An aspartate on a long, glycine-rich loop stood out at this site, lying against the starting binder's only tryptophan. The target was a VOC domain-containing protein from Rhodococcus, and the design a helical minibinder of 91 residues.

Target: MGKRTNVIDHVTFIYRKENLDAAQAELSAALGITDWDGPTEFERFGIIQVQSVSAGVELLAPTGDHGFIADYLKEHGEGFFALIYGVENLDKAVRETRARGIEPVLDGDGSPLVIDSMVGGADGGLAHPTWAGKVTVYKEVPLQPVAGLNLYLGEIEAVGN

Starting design: SLAFLADYFKPGWVRGFVKHLREGDREKLRAVAKSAFNVMSTSSAEEFLEEAAEGLGLSEPDDDLIDEVEDAVSDDEEVLRKLRRVLRRRR

This is the structural model for those sequences.
Amino acid sequence: MGKRTNVIDHVTFIYRKENLDAAQAELSAALGITDWDGPTEFERFGIIQVQSVSAGVELLAPTGDHGFIADYLKEHGEGFFALIYGVENLDKAVRETRARGIEPVLDGDGSPLVIDSMVGGADGGLAHPTWAGKVTVYKEVPLQPVAGLNLYLGEIEAVGN
Amino acid sequence: SLAFLADYFKPGWVRGFVKHLREGDREKLRAVAKSAFNVMSTSSAEEFLEEAAEGLGLSEPDDDLIDEVEDAVSDDEEVLRKLRRVLRRRR
Repeated sequence: MGKRTNVIDHVTFIYRKENLDAAQAELSAALGITDWDGPTEFERFGIIQVQSVSAGVELLAPTGDHGFIADYLKEHGEGFFALIYGVENLDKAVRETRARGIEPVLDGDGSPLVIDSMVGGADGGLAHPTWAGKVTVYKEVPLQPVAGLNLYLGEIEAVGN
Repeated sequence: SLAFLADYFKPGWVRGFVKHLREGDREKLRAVAKSAFNVMSTSSAEEFLEEAAEGLGLSEPDDDLIDEVEDAVSDDEEVLRKLRRVLRRRR
């Protein structure tokens, strides 16, 4: 048991809602993925998520025409969105990344913006409803754009990895 | 992922921007504004301006608020271009 560290933990793709099932089927066929979790709807954020934590693939779709994901689709189209690099200790990794001259996205008080998908509430993260007993840690810090990529550092631990 | 960032953290970005502006903390104002606008979509940036205006007690963004936001991101040409596109759409 452990975290996927010093490797890519997962990649995130964005699709229109009507194309999500087809994209999932194509990726399943192409990559042999059989353990998708979802679809899970996060109504507050206007998204649908499907993810295989073990395979490192996450799919997102907007539920409507408004919200960050809907805007992203309008501006960039379907397909690749982000890459999450796995680290052992997120705070340490963020400090080391800053020491190398790469800045994280900041929250409103000016500290690195941490997204914790195991914590509920609008201000504290996202309580993923189906990950209890499957995922023990899921924390991410987005970096400012690096080499044209939406890049995150992620401290992510699933049972049985 | 970045998917939740703008919608999840936009209230905190708005609140932080307004706070730093009121307190005169120019360093944090610039850091937060540049950080947020660099990752926001055009639609989220429009909402940020409306919500920041609301936080300042305004019915809509005024020239002073727009000037403050432009100044805060003024050293990032790409972010400034995004902001100016947002401002043209409001006309």

All structures and effects described here are model predictions, untested by experiment. Every swap was in the binder.

## Candidate 1

S35A removed hydrogen bonds to target Q144 and the L106 backbone, and E47A removed one to target H66. Predicted affinity decreased sharply. The binder could not be placed reliably, so the lost bonds were only a possible cause.

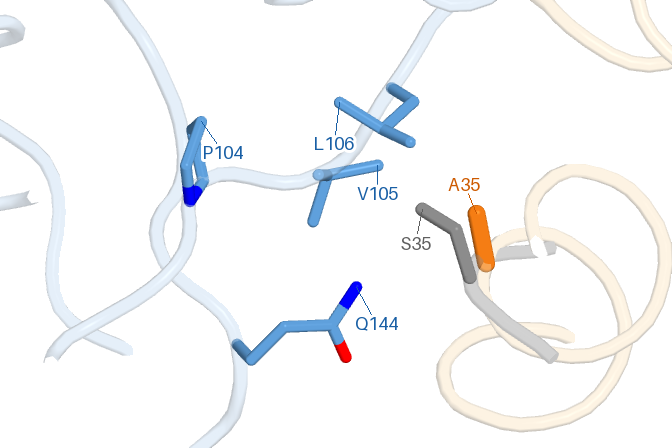
S35A, overlaid on the earlier pose near target L106 and Q144, with the old side chain gray, the new orange and the target blue. Throughout, dashed lines are the polar contacts of just the one model drawn; the description keeps to bonds found in a majority of the models.

## Candidate 2

D7E, F9T and S35E changed residues that touched, respectively, target F68, L113 and I115, and L106 and Q144. This was a much poorer predicted binder, with no dependable pose. Lost aromatic packing or crowding at position 35 may have contributed.

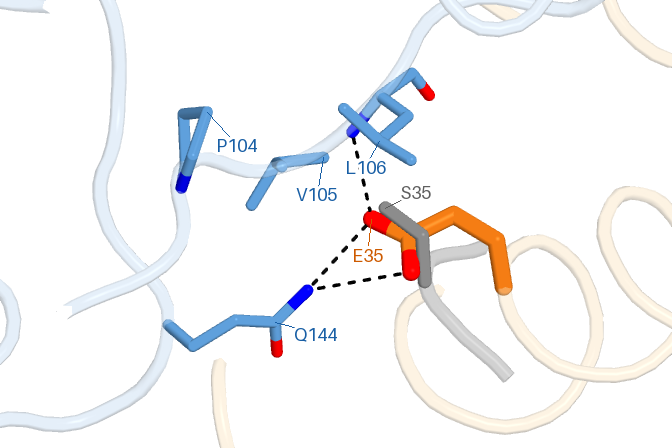
S35E beside target V105, L106 and Q144.

## Candidate 3

L2G removed a side chain resting on target N150, while N38I replaced a hydrogen-bond partner of target Q144. Predicted affinity increased, and this became the working design. The G2 backbone bonded to target E140, and I38 lay against target Q144 and P145. Glycine may have let the N-terminus settle more comfortably. Elsewhere, binder R85 gained a salt bridge to target E75.

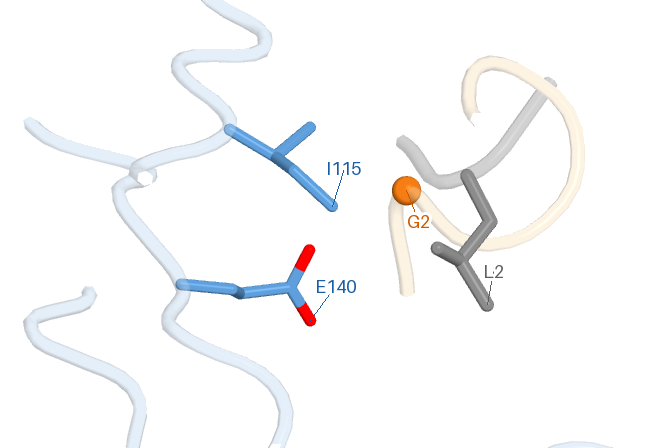
L2G near target I115 and E140, with the old binder overlaid on the new pose.

## Candidate 4

G16T added a side chain where the binder grazed target G108, and R85N removed the salt bridge to target E75. Predicted affinity was far lower. T16 bonded to the target's G108 backbone while binder H20 lost that bond, and binder R81 took over the salt bridge. Threonine may have disturbed a close fit against the loop.

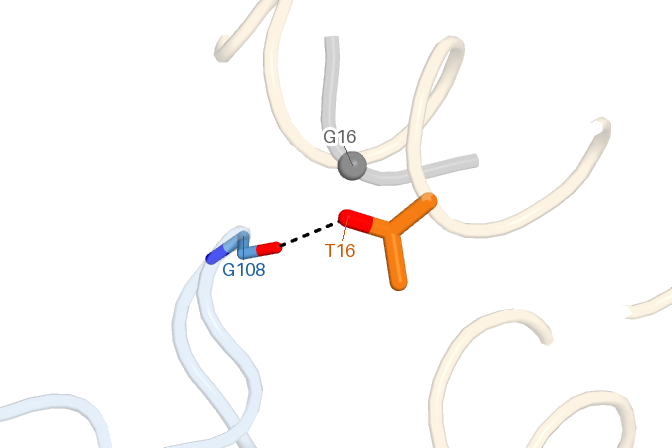
G16T beside target G108.

## Candidate 5

L5V shortened a leucine touching target F45, I115 and L126, and F9M replaced the ring on target L113 and I115. Predicted affinity was essentially unchanged, and neither swap was kept. V5 made only glancing contacts and M9 none that lasted, leaving the tolerance unexplained.

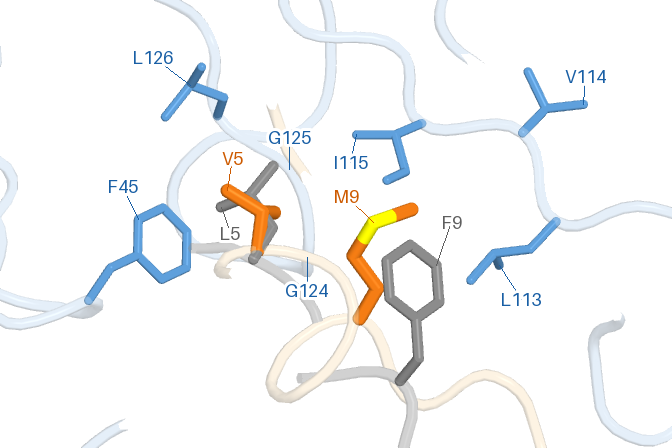
L5V and F9M among target F45, L113, I115 and L126.

## Candidate 6

A31M enlarged a residue just reaching target L106, and S41A removed a hydroxyl beside target G67, F68 and D71. Predicted affinity decreased steeply. M31 rested on target L106, A41 no longer reached target D71, and binder H20 lost its bond to target G108. The added packing perhaps could not repay those polar losses.

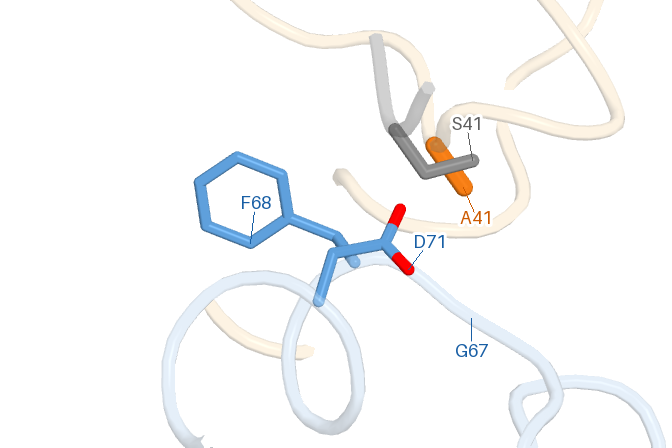
S41A near target G67, F68 and D71.

## Candidate 7

F9Y added a hydroxyl to the ring on target L113 and I115, while G12R replaced a glycine skimming target G108. The result was a better predicted binder, and both swaps were carried forward. Y9 preserved the packing, and R12 formed a salt bridge with target D107, the loop's aspartate. That charge pairing was the likelier source of the gain, though it was not isolated.

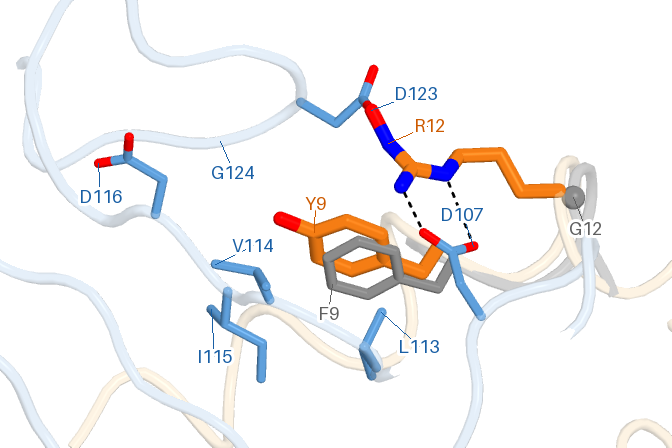
F9Y and G12R with target D107, L113 and I115.

## Candidate 8

R12L removed that salt bridge. W13E replaced the tryptophan that lay on target D107 and L113 and bonded to the L106 backbone. Predicted affinity was much lower, and no reliable pose emerged. Losing the indole while bringing negative charge toward an acidic loop probably contributed.

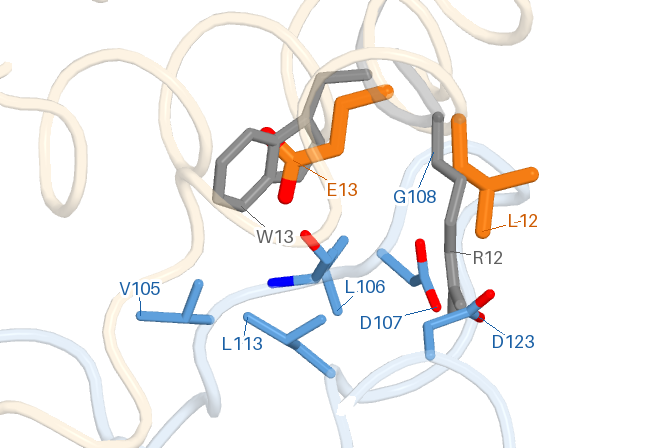
R12L and W13E, overlaid on the earlier pose near target L106, D107 and L113.

## Candidate 9

Y9I replaced the ring against target L113 and I115, and R12Q neutralized the partner of target D107. A large decrease in predicted affinity followed. I9 retained only target L113, and Q12 merely brushed the loop, suggesting weaker packing and charge attraction together.

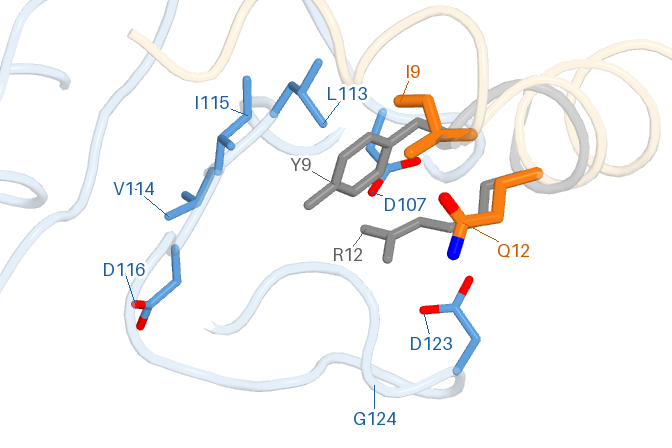
Y9I and R12Q facing target D107, L113 and I115.

## Candidate 10

R22E reversed a charge with no lasting target contact, and V39M lengthened a side chain on target V105. Predicted affinity was higher, so both entered the working design. E22 stayed off the interface, while M39 reached target P142 as well as V105, plausibly filling that nonpolar patch better. Binder S1 also traded a backbone bond with target Y138 for one with T12.

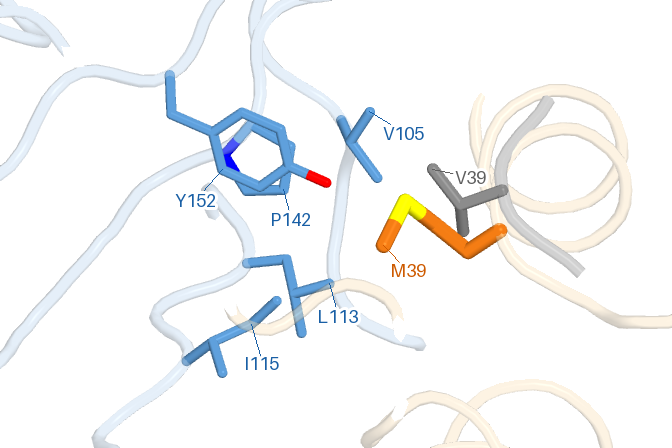
V39M near target V105 and P142.

## Candidate 11

G2L restored leucine where the backbone bonded to target E140, and R12K changed the cation paired with target D107. This was a poorer predicted binder. K12 kept the salt bridge, whereas L2 leaned on target I115 and lost the E140 bond, making position 2 the likelier cause.

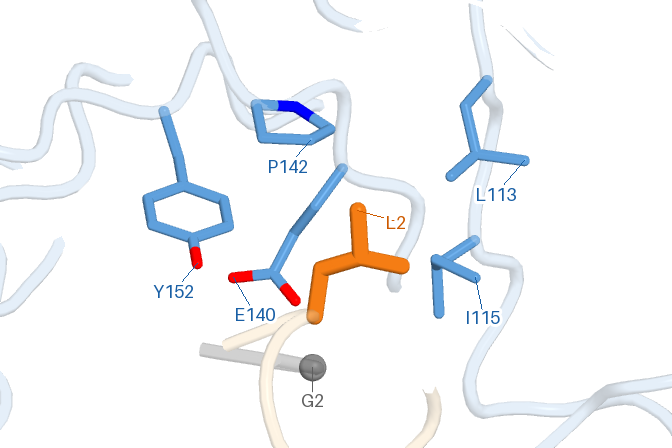
G2L beside target I115 and E140.

## Candidate 12

K34L altered a residue at the edge of target Q144. R81A removed an arginine that by then formed a salt bridge with target E75. Predicted affinity held level, and the working design stood. L34 still only grazed its neighbor and A81 had no persistent contact, so this bridge seemed dispensable.

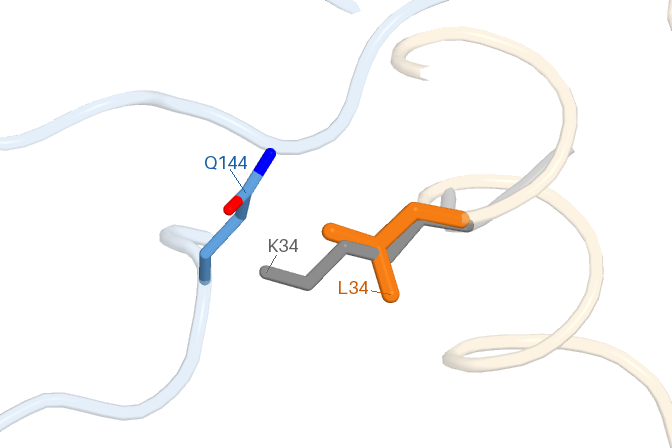
K34L next to target Q144.

## Candidate 13

R12H replaced the arginine paired with target D107, and S35Y enlarged the serine tucked against target V105 and L106. Predicted affinity decreased greatly. H12 made a hydrogen bond in place of the salt bridge, and Y35 bonded to target Q144 instead of the L106 backbone. The new bonds were apparently poor substitutes.

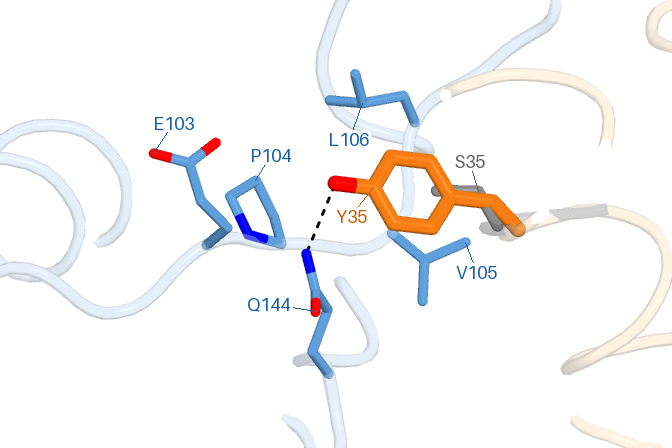
S35Y against target V105, L106 and Q144.

## Candidate 14

Y9H changed the ring that touched target L113 and I115 and bonded to the V114 backbone, while R12K again changed the partner of target D107. Predicted affinity was about the same, and neither was adopted. H9 bonded to target D107, and K12 paired with both D107 and D109. These gains may have offset losses that included binder H20's bond to the loop.

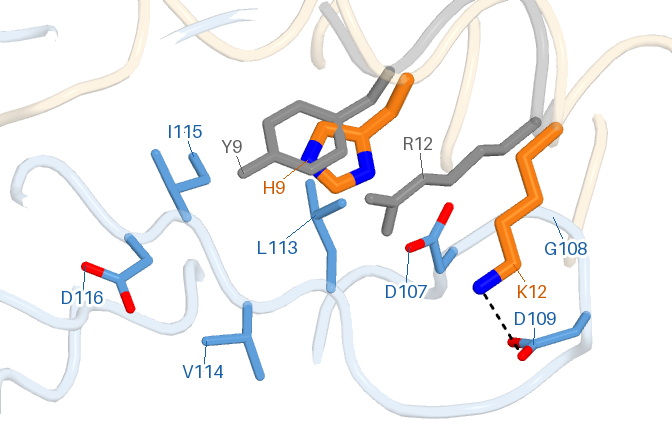
Y9H and R12K near target D107, D109 and L113.

## Candidate 15

L5F enlarged the leucine on target F45 and I115, and E78A removed a faint contact with target H76. With predicted affinity little changed, the working design was retained. F5 additionally reached target L126, A78 had no stable contact, and binder Y9 lost its bond to target V114, possibly an even trade.

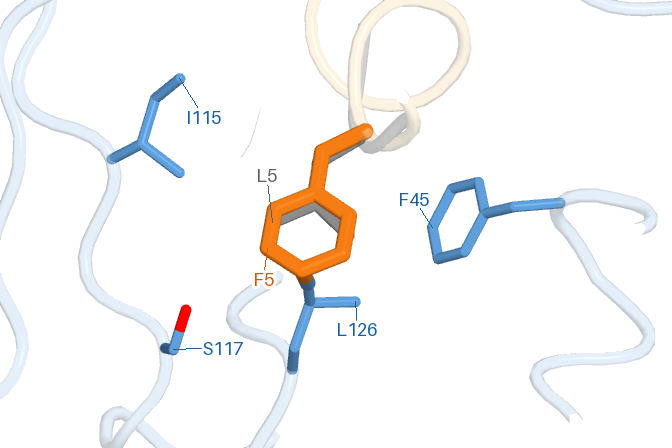
L5F among target F45, I115 and L126.

## Candidate 16

Y8A and K34T replaced residues in marginal contact with target R44 and Q144, respectively, and T42L replaced a threonine hydrogen-bonded to target D71. Predicted affinity increased, and all three were kept. A8 nestled against target F45 and G124, T34 made no lasting contact, and L42 lay on target D71 while keeping its backbone bond. Alanine may have let the first helix sit closer, but no swap was tried alone.

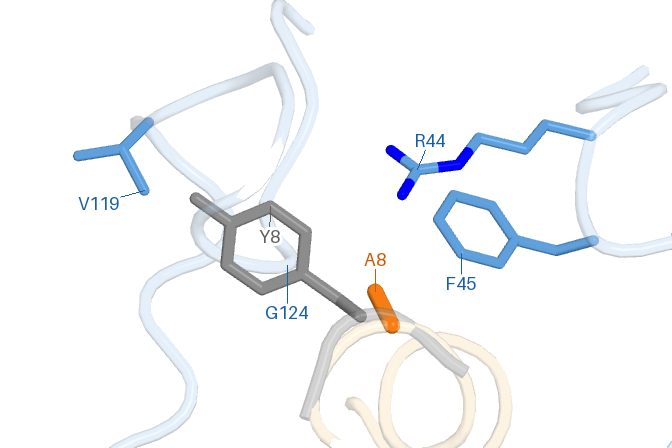
Y8A near target R44, F45 and G124.

## The final design and what the target wants

Candidate 16 was the best overall, a far better predicted binder than the start, with a confidently modelled interface. It carried L2G, Y8A, F9Y, G12R, R22E, K34T, N38I, V39M and T42L.

Final design: SGAFLADAYKPRWVRGFVKHLEEGDREKLRAVATSAFIMMSLSSAEEFLEEAAEGLGLSEPDDDLIDEVEDAVSDDEEVLRKLRRVLRRRR

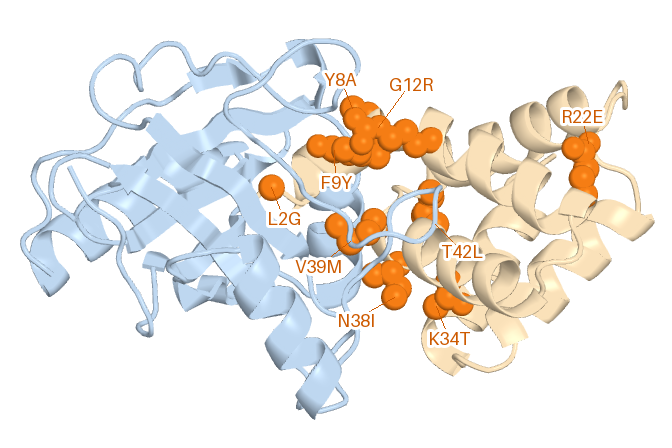
The final complex, with the target pale blue, the binder pale orange and side chains that differ from the start as orange spheres.

Because swaps always came in groups, preferences at single positions remained inferences. At the target's acidic loop, the predictions favored a positive charge at binder position 12 (arginine, or possibly lysine), with W13, H20 and a small S35 hydrogen-bonding to the target backbone. Around target F45, L113 and I115, they favored a largely nonpolar helix face of F4, L5, a compact A8 and Y9, with some latitude at 5 and 9. They also favored S1 and a flexible G2 against the target's strands, and M39 across target V105 and P142, supported by binder I38, S41 and L42.

The changes to avoid, judging by the poorer predicted binders, were removing the charge at 12, putting an acid at 13, replacing S35, dropping the hydroxyl at 41, and adding bulk at 2, 16 or 31.